# An antibody Fv against a Ruminococcus HPr protein

A helical methionine sat at the centre of this site on an HPr family phosphocarrier protein from Ruminococcus, ringed by side chains from both antibody chains. All structures and binding effects here were computed, being a model's judgement of the interface rather than measurements.

Target sequence: MKSAFIRLSTIKEVQDFIKIVSGLDFEVDLKQGRYRVPATSLMGIFALDLGELIKLEFDAEKSGVVTHFFAPFIVEESK

Starting Fv: VH: EVQLVESGGGLVQPGGSLRLSCAASGFNLEYVAMTWVRQAPGKGLEWVSVIFSNGRIYYADSVKGRFTISRHNSKNTLFLQMNSLRAEDTAVYYCARDPDKNNFDVWGQGTTVTVSS VL: DIQMTQSPSSLSASVGDRVTITCRASQSADNFFNWYQQKPGKAPKLLIFAVSKLHTGAPSRFSGSGSGTDFTLTISSLQPEDFATYYCQQLTFNPQITFGQGTKLEIK

Predicted structure:
């Protein structure tokens, strides 16, 4: 299991993120604090504090695909 | 078995208040999104409010400031406090769950609210 | 502002008929599109989710399709228990949950 930090600050970023997730053939989760939701759940995404740091979690073997498609959203943990 | 049961409906005058309850069994409502949907007589379905497992809440514009969704996790019960009631709030009120799948897979049988002079 | 328009508002059909109900959304509805069945005096039941996925326990004669703004529910061979009102439903990005006005399917 691997993770990356992302930030979704605008409605357009959420829309773009969801389009990528909808095209995946594997599962990705979002975590913020103790809250965990499938990345495919639009209602779950809107429960998050958007604009704040979100952890994207995925199987380690998918790291290349995740890094490639989610690069526009990936941020450093300290930011 | 997974079940939702609403209660607390009744006849109330305009400007009055009413508190609806939705008792859940077969799952912990704390870990899913819970919603209220209403249906006026002879009309379609209208979303009212949602509370997420992390406590975040949203309301339809038609009820903002008048209705309050809440839950009591140890009682496994969802609530809708309805204040400043209007004739257009007359409806059957359903509770429903979304287990983070973008749909309402379990609904209660509904409780009827009538707002009339 | 999100609006959902179902067509037709009502229709009459016979047992065994193929029935098609359509729903047009004012905004694109990616995979956030569902269908519910409601019988008189009963709560709605989830029938189709994510555009085309059949909910557990729903009869295989029901199917969903569509993309963008246009979506369709099809009943391949109408059964007596299918006479009900059908609602489409969309989730939107301002978390609004919007239902269509309903299509009443009556026995001919």
């Amino acid at each position: 299991m691997k993770s990356a930090f992302i930030r979704l600050s605008t409605i357009k970023e959420v829309q773009d993120f969801i389009k990528i997730v909808s095209g995946l053939d594997f599962e990705v989760d979002l975590k913020q604090g103790r809250y965990r939701v499938p990345a495919t759940s639009l209602m779950g995404i809107f429960a998050l504090d958007l604009g704040e740091l979100i952890k994207l979690e995925f199987d380690a073997e998918k790291s290349g695909v995740v890094t490639h498609f989610f690069a526009p959203f990936i941020v450093e943990e300290s930011k | 078995e997974v079940q939702l049961v609403e209660s607390g409906g009744g006849l109330v005058q305009p400007g009055g208040s009413l508190r609806l309850s939705c008792a859940a069994s077969g799952f912990n409502l704390e870990y899913v999104a819970m919603t209220w949907v209403r249906q006026a007589p002879g009309k379609g379905l209208e979303w009212v409010s949602v509370i997420f497992s992390n406590g975040r809440i949203y309301y339809a514009d038609s009820v903002k400031g008048r209705f309050t969704i809440s839950r009591h996790n140890s009682k496994n019960t969802l609530f809708l406090q309805m204040n400043s009631l209007r004739a257009e709030d007359t409806a059957v009120y359903y509770c429903a769950r979304d287990p983070d799948k973008n749909n309402f897979d379990v609904w209660g049988q509904g409780t009827t609210v009538t707002v009339s002079s | 502002d999100i609006q959902m328009t179902q067509s037709p508002s009502s229709l009459s059909a016979s047992v065994g008929d193929r029935v098609t109900i359509t729903c047009r959304a004012s905004q694109s509805a990616d995979n956030f599109f569902n269908w519910y069945q409601q019988k008189p005096g009963k709560a709605p039941k989830l029938l189709i989710f994510a555009v085309s996925k059949l909910h557990t326990g729903a009869p295989s004669r029901f199917s969903g399709s569509g993309s963008g703004t246009d979506f369709t529910l099809t009943i391949s061979s109408l059964q007596p228990e299918d006479f009900a009102t059908y609602y489409c439903q969309q989730l939107t990005f301002n978390p609004q949950i919007t239902f269509g006005q309903g299509t009443k399917l009556e026995i001919k």

Binder residues are marked heavy or light, and numbering is sequential along each chain. The methionine, target M43, initially touched heavy V50, F52 and D98 and light L91 and I97. Each candidate was built on the parent sequence, the best design up to that point.

## Light L91->F and light F93->P

With light L91->F and F93->P, the complex was predicted to be less stable. Light L91 had touched target M43, while light F93 covered target V14, Q15, L42 and F46. Proline probably gave up much of that cover, but no reliable pose emerged to show new contacts. The parent sequence stood.

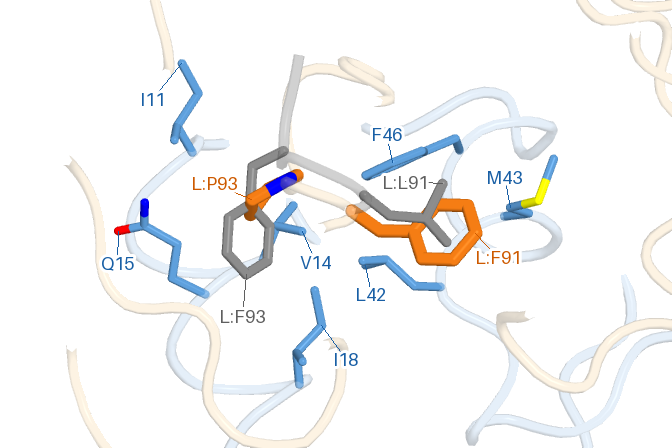
Light L91->F and F93->P near target L42, M43 and F46, with old side chains gray, new ones orange and target residues blue. Each close-up shows one of several predicted models, with close polar atoms joined by dashes; some don't hold up in repeat predictions, and the text doesn't count them.

## Heavy D98->Q and light I97->L

The predicted consequence of heavy D98->Q with light I97->L was worse binding. Both original residues lay against target M43. The candidate could not be placed with confidence, so a distorted methionine pocket was only a plausible cause. Neither swap was kept.

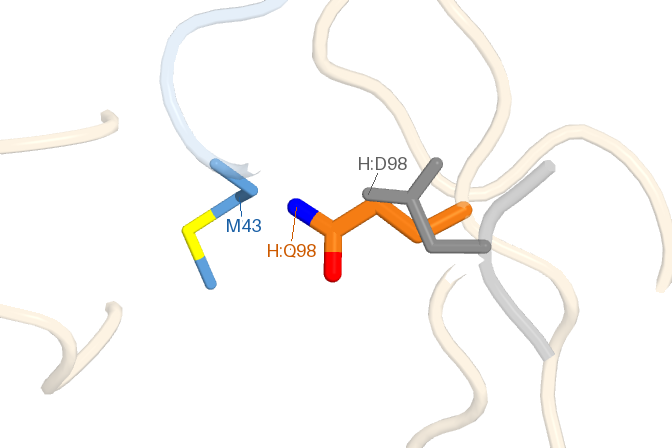
Heavy D98->Q beside target M43.

## Heavy R56->A and light F32->G

Relative to the parent sequence, heavy R56->A with light F32->G reduced modelled binding. The arginine had formed a salt bridge with target D49 and a hydrogen bond to the target A47 backbone, while the phenylalanine rested on target I18 and L42. Truncation presumably removed these contacts, although the pose was uncertain. Both swaps were dropped.

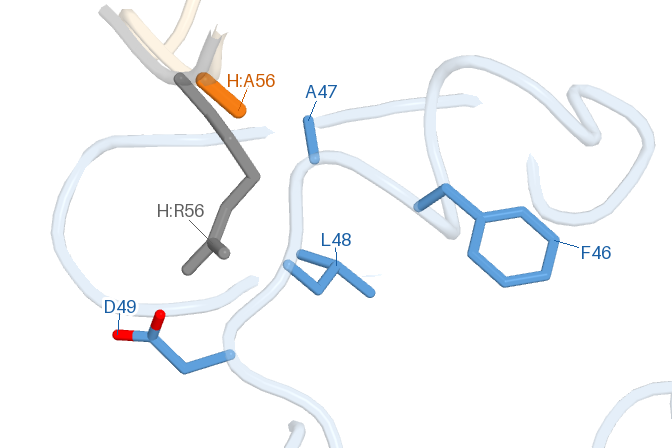
Heavy R56->A overlaid on the parent pose near target A47 and D49.

## Light F32->W and light P95->I

Given light F32->W and P95->I, the Fv was expected to bind less strongly, and the pair was discarded. Light F32 had met target I18 and L42, and light P95 had met target F46. Tryptophan or branched isoleucine may have fitted poorly, but there was no dependable structure to check.

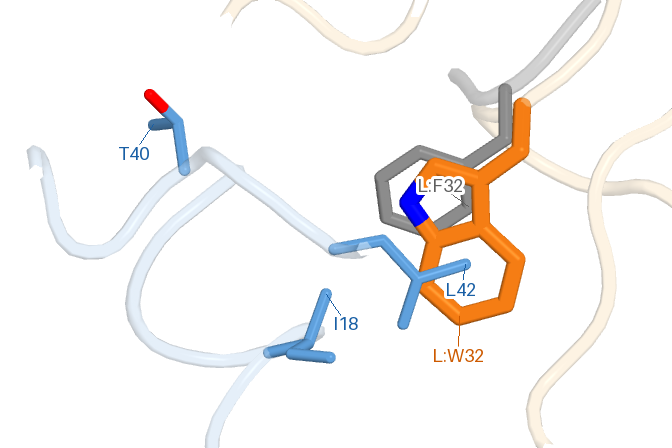
Light F32->W near target I18, T40 and L42.

## Heavy R56->N and heavy N102->D

Predicted binding went down with heavy R56->N and N102->D, so neither was retained. Heavy N102 had hydrogen-bonded to the backbone of target T40, L42 and M43. No clear pose resulted, but aspartate lacks the amide's donor group, and asparagine could not replace the arginine's salt bridge to target D49.

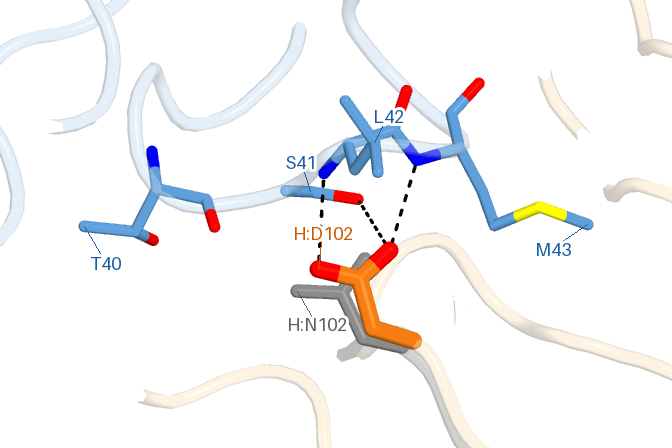
Heavy N102->D beside target T40, S41, L42 and M43.

## Heavy R56->E and light F32->Y

On this prediction, heavy R56->E with light F32->Y made binding weaker. Glutamate may have repelled target D49, and tyrosine may have brought a hydroxyl too near nonpolar target I18 and L42. The geometry was unresolved, and the parent sequence remained.

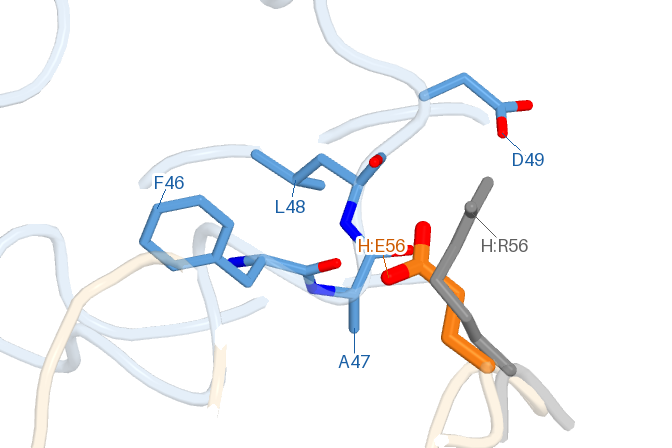
Heavy R56->E overlaid on the parent pose near target A47 and D49.

## Heavy Y58->G and light P95->R

Once the Fv acquired heavy Y58->G and light P95->R, the computed complex was less stable. Both original rings had leaned on target F46, with the tyrosine also bonding to its backbone. A gap and a charge probably suited that aromatic patch poorly, though no trustworthy pose showed this. Both swaps were set aside.

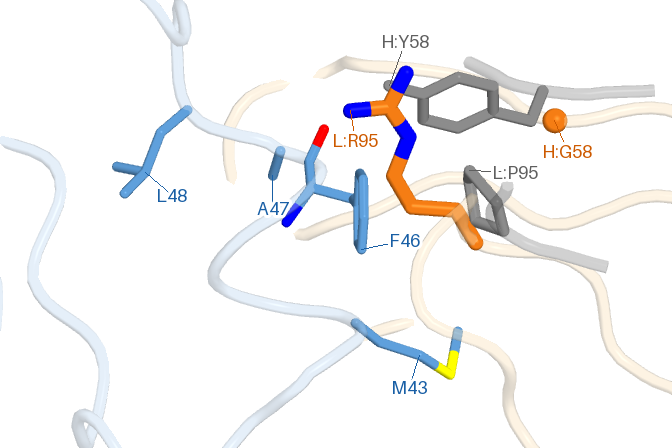
Heavy Y58->G and light P95->R overlaid on the parent pose around target M43 and F46.

## Heavy S53->Y and heavy Y58->F

For heavy S53->Y with Y58->F, the modelled result was poorer binding. The serine had only grazed target Y35, perhaps leaving little room for a ring, and phenylalanine lacked a hydroxyl to offer the target F46 backbone. The new contacts could not be established, and neither swap survived.

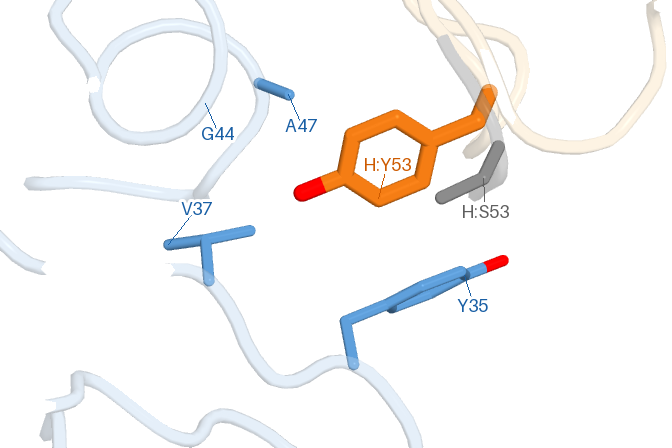
Heavy S53->Y near target Y35, V37 and A47.

## Heavy Y58->W and light L91->E

Heavy Y58->W with light L91->E lowered predicted binding and was not adopted. The first swap enlarged a ring beside target F46, and the second put a charge where leucine had touched target M43. Burying a carboxylate is usually costly, but the uncertain pose left this an inference.

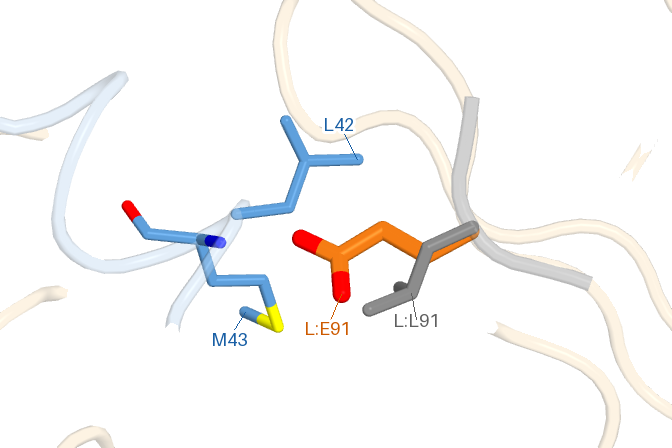
Light L91->E overlaid on the parent pose beside target L42 and M43.

## Heavy Y58->W and light I97->L

Carrying heavy Y58->W and light I97->L, the Fv was predicted to hold the target less tightly. The original residues had touched target F46 and M43, respectively. Both replacements remained hydrophobic, suggesting a problem of shape, though no firm pose was found. The parent sequence was unchanged.

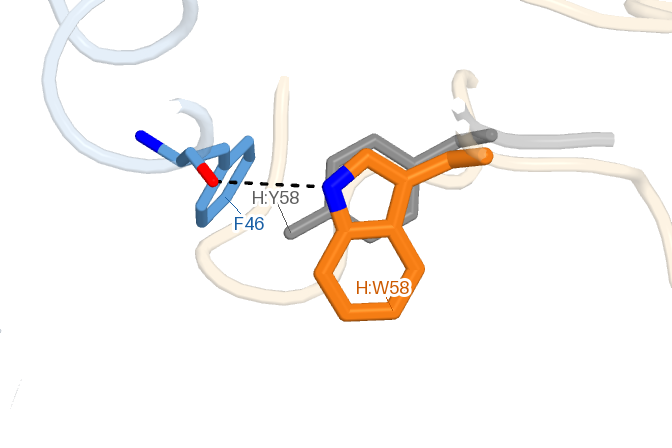
Heavy Y58->W beside target F46.

## Heavy Y58->W and heavy D100->R

Computed binding fell with heavy Y58->W and D100->R, and both were dropped. Heavy D100 had touched target V37 and bonded through its own backbone to target S41. Arginine may have disturbed that fit, but the pose was unreliable. Every candidate carrying heavy W58 had lost ground, making it suspect too.

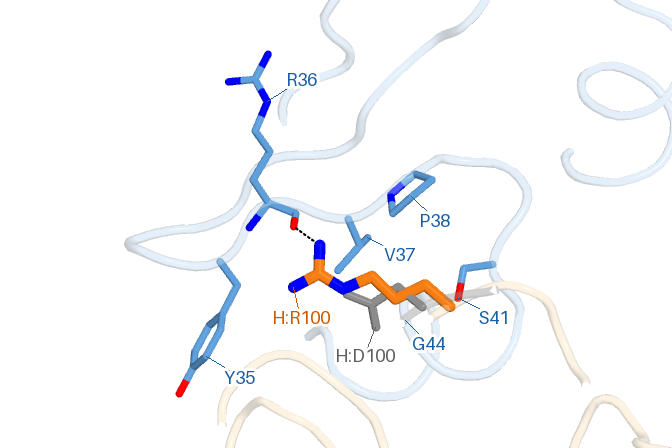
Heavy D100->R near target V37, P38 and S41.

## Heavy F52->L and light P95->L

According to the prediction, heavy F52->L with light P95->L made binding far stronger. Heavy L52 kept target M43 and A47 and added F46, while light L95 kept target F46 and added L42. Heavy A33 also reached target M43, and heavy N54 settled against target A47.

Heavy R56 lost its salt bridge but bonded to the target F46 backbone, which heavy Y58 released. Better nonpolar packing apparently outweighed the losses, although neither leucine could be credited alone. This candidate became the parent sequence.

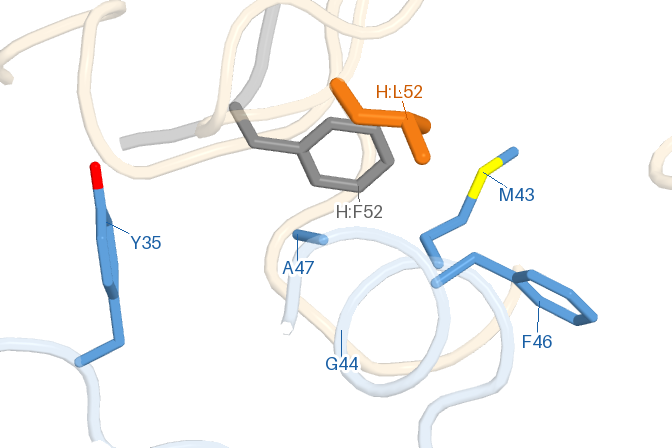
Heavy F52->L among target M43, F46 and A47.

## Heavy N54->S and light F32->V

With heavy N54->S and light F32->V, the modelled complex became less stable. Serine preserved the packing and hydrogen bond at target A47, whereas valine lost target I18 and merely brushed L42. The missing ring seemed the likelier cause, despite some new contacts elsewhere. Neither swap was kept.

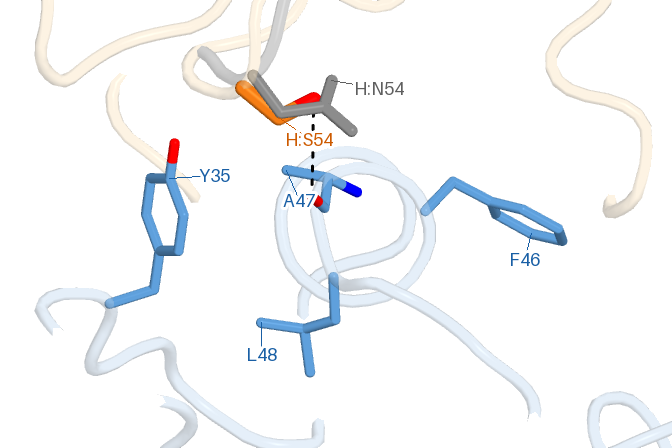
Heavy N54->S near target Y35, F46 and A47.

## Heavy Y58->V and light D30->Y

The predicted effect of heavy Y58->V with light D30->Y was improved binding. Heavy Y58 by now had no steady target contact, and valine made none either. Light D30 had also been idle, but tyrosine lay against target K19 and hydrogen-bonded to its backbone. This extension plausibly outweighed the loss of two contacts, heavy R56 with target F46 and heavy F104 with target M43. Both swaps entered the parent sequence.

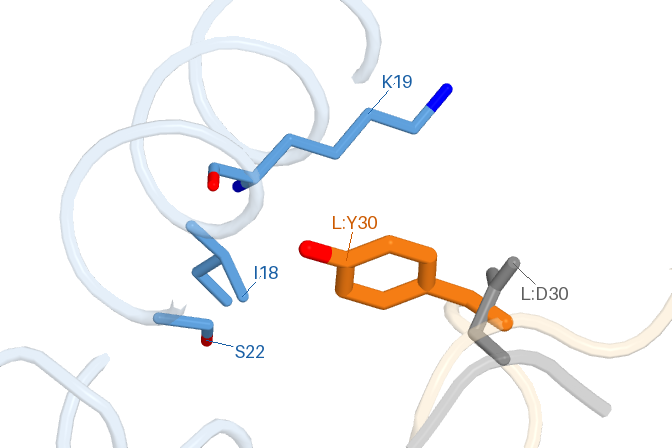
Light D30->Y near target I18, K19 and S22.

## Heavy S53->A and heavy D100->N

Compared with the parent sequence, heavy S53->A and D100->N improved computed binding. Alanine, like serine, only skimmed target Y35 and A47. Asparagine still touched target P38 but no longer packed against target S41, bonding to it through the binder's backbone instead. Heavy Y31 gained contact with target Y35, and heavy N54 bonded to the target F46 backbone, so the benefit may have been indirect. Both swaps were carried forward.

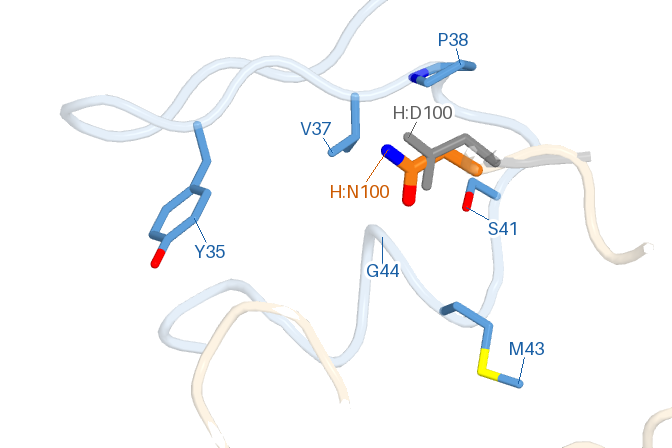
Heavy D100->N near target V37, P38 and S41.

## Heavy Y31->L and heavy L52->Q

After heavy Y31->L and L52->Q, the Fv was expected to bind far less strongly. Heavy Y31 had covered target R34 and Y35, and heavy L52 had rested on target M43 and F46. No credible pose remained, perhaps because a broad ring was lost while a polar amide entered the hydrophobic centre. The pair was discarded.

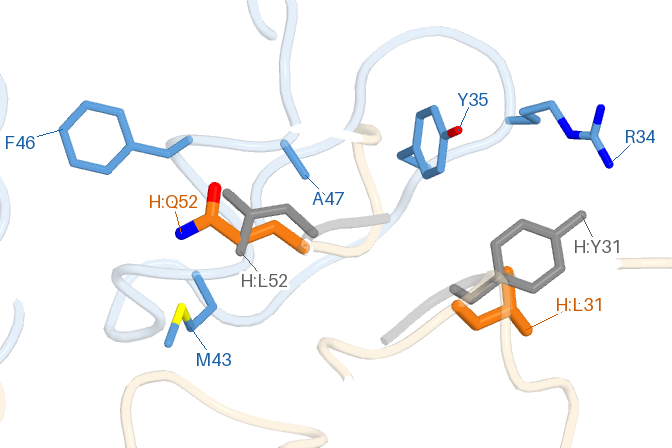
Heavy Y31->L and L52->Q overlaid on the parent pose near target R34, Y35, M43 and F46.

## Heavy E30->S and light Q96->R

Predicted binding stayed about level with heavy E30->S and light Q96->R. The glutamate's salt bridge to target R34 gave way to a hydrogen bond from the serine's backbone, and heavy R71 came near that like-charged target residue. Heavy A53 took over from heavy Y31 against target Y35, while light position 96 had no lasting contact in either form. Gains and losses seemingly cancelled, and the parent sequence was retained.

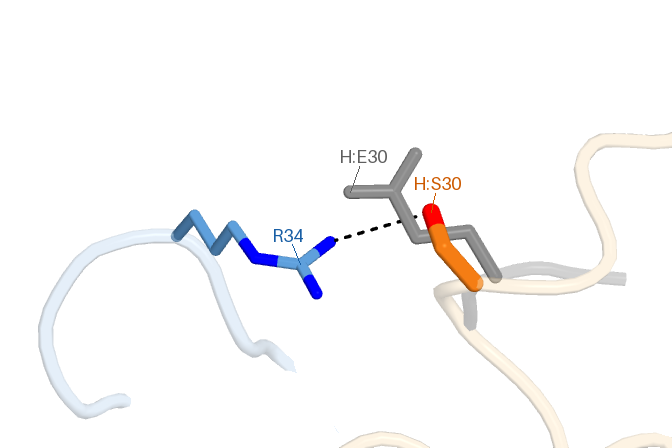
Heavy E30->S beside target R34.

## The final design and what the target wanted

The best design combined heavy F52->L, S53->A, Y58->V and D100->N with light D30->Y and P95->L. It was predicted to bind far better than the start, through a confidently modelled interface.

Final Fv: VH: EVQLVESGGGLVQPGGSLRLSCAASGFNLEYVAMTWVRQAPGKGLEWVSVILANGRIVYADSVKGRFTISRHNSKNTLFLQMNSLRAEDTAVYYCARDPNKNNFDVWGQGTTVTVSS VL: DIQMTQSPSSLSASVGDRVTITCRASQSAYNFFNWYQQKPGKAPKLLIFAVSKLHTGAPSRFSGSGSGTDFTLTISSLQPEDFATYYCQQLTFNLQITFGQGTKLEIK

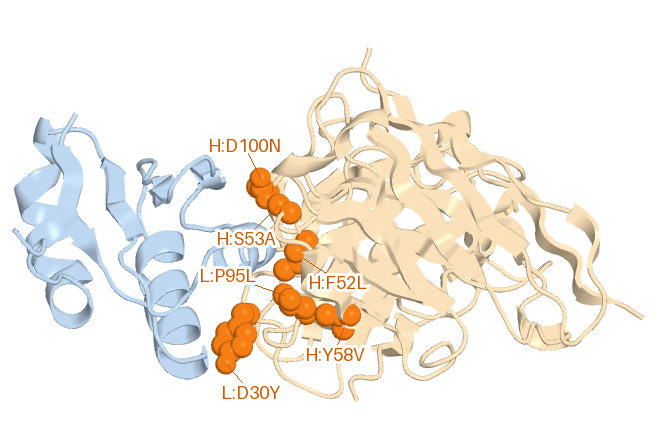
The final complex, with the target pale blue, the binder pale orange and side chains that differ from the start as orange spheres.

The predictions favored a largely nonpolar enclosure for target L42, M43 and F46, with leucines at heavy 52 and light 95 alongside heavy A33, V50 and D98 and light L91 and I97. Aromatic rings suited the flanks: light F32 and F93 over target I18 and L42, light Y30 at target K19, and heavy Y31 at target R34 and Y35. Asparagines at heavy 54 and 102 bonded to the target backbone, while heavy N100 met target P38 and S41. Salt bridges to target D49 and R34 appeared dispensable.

Because swaps always came in pairs, lessons about single positions remained inferences. Within that limit, the predictions argued against adding charge or polarity around the methionine, shrinking the flanking aromatics, or placing tryptophan at heavy 58.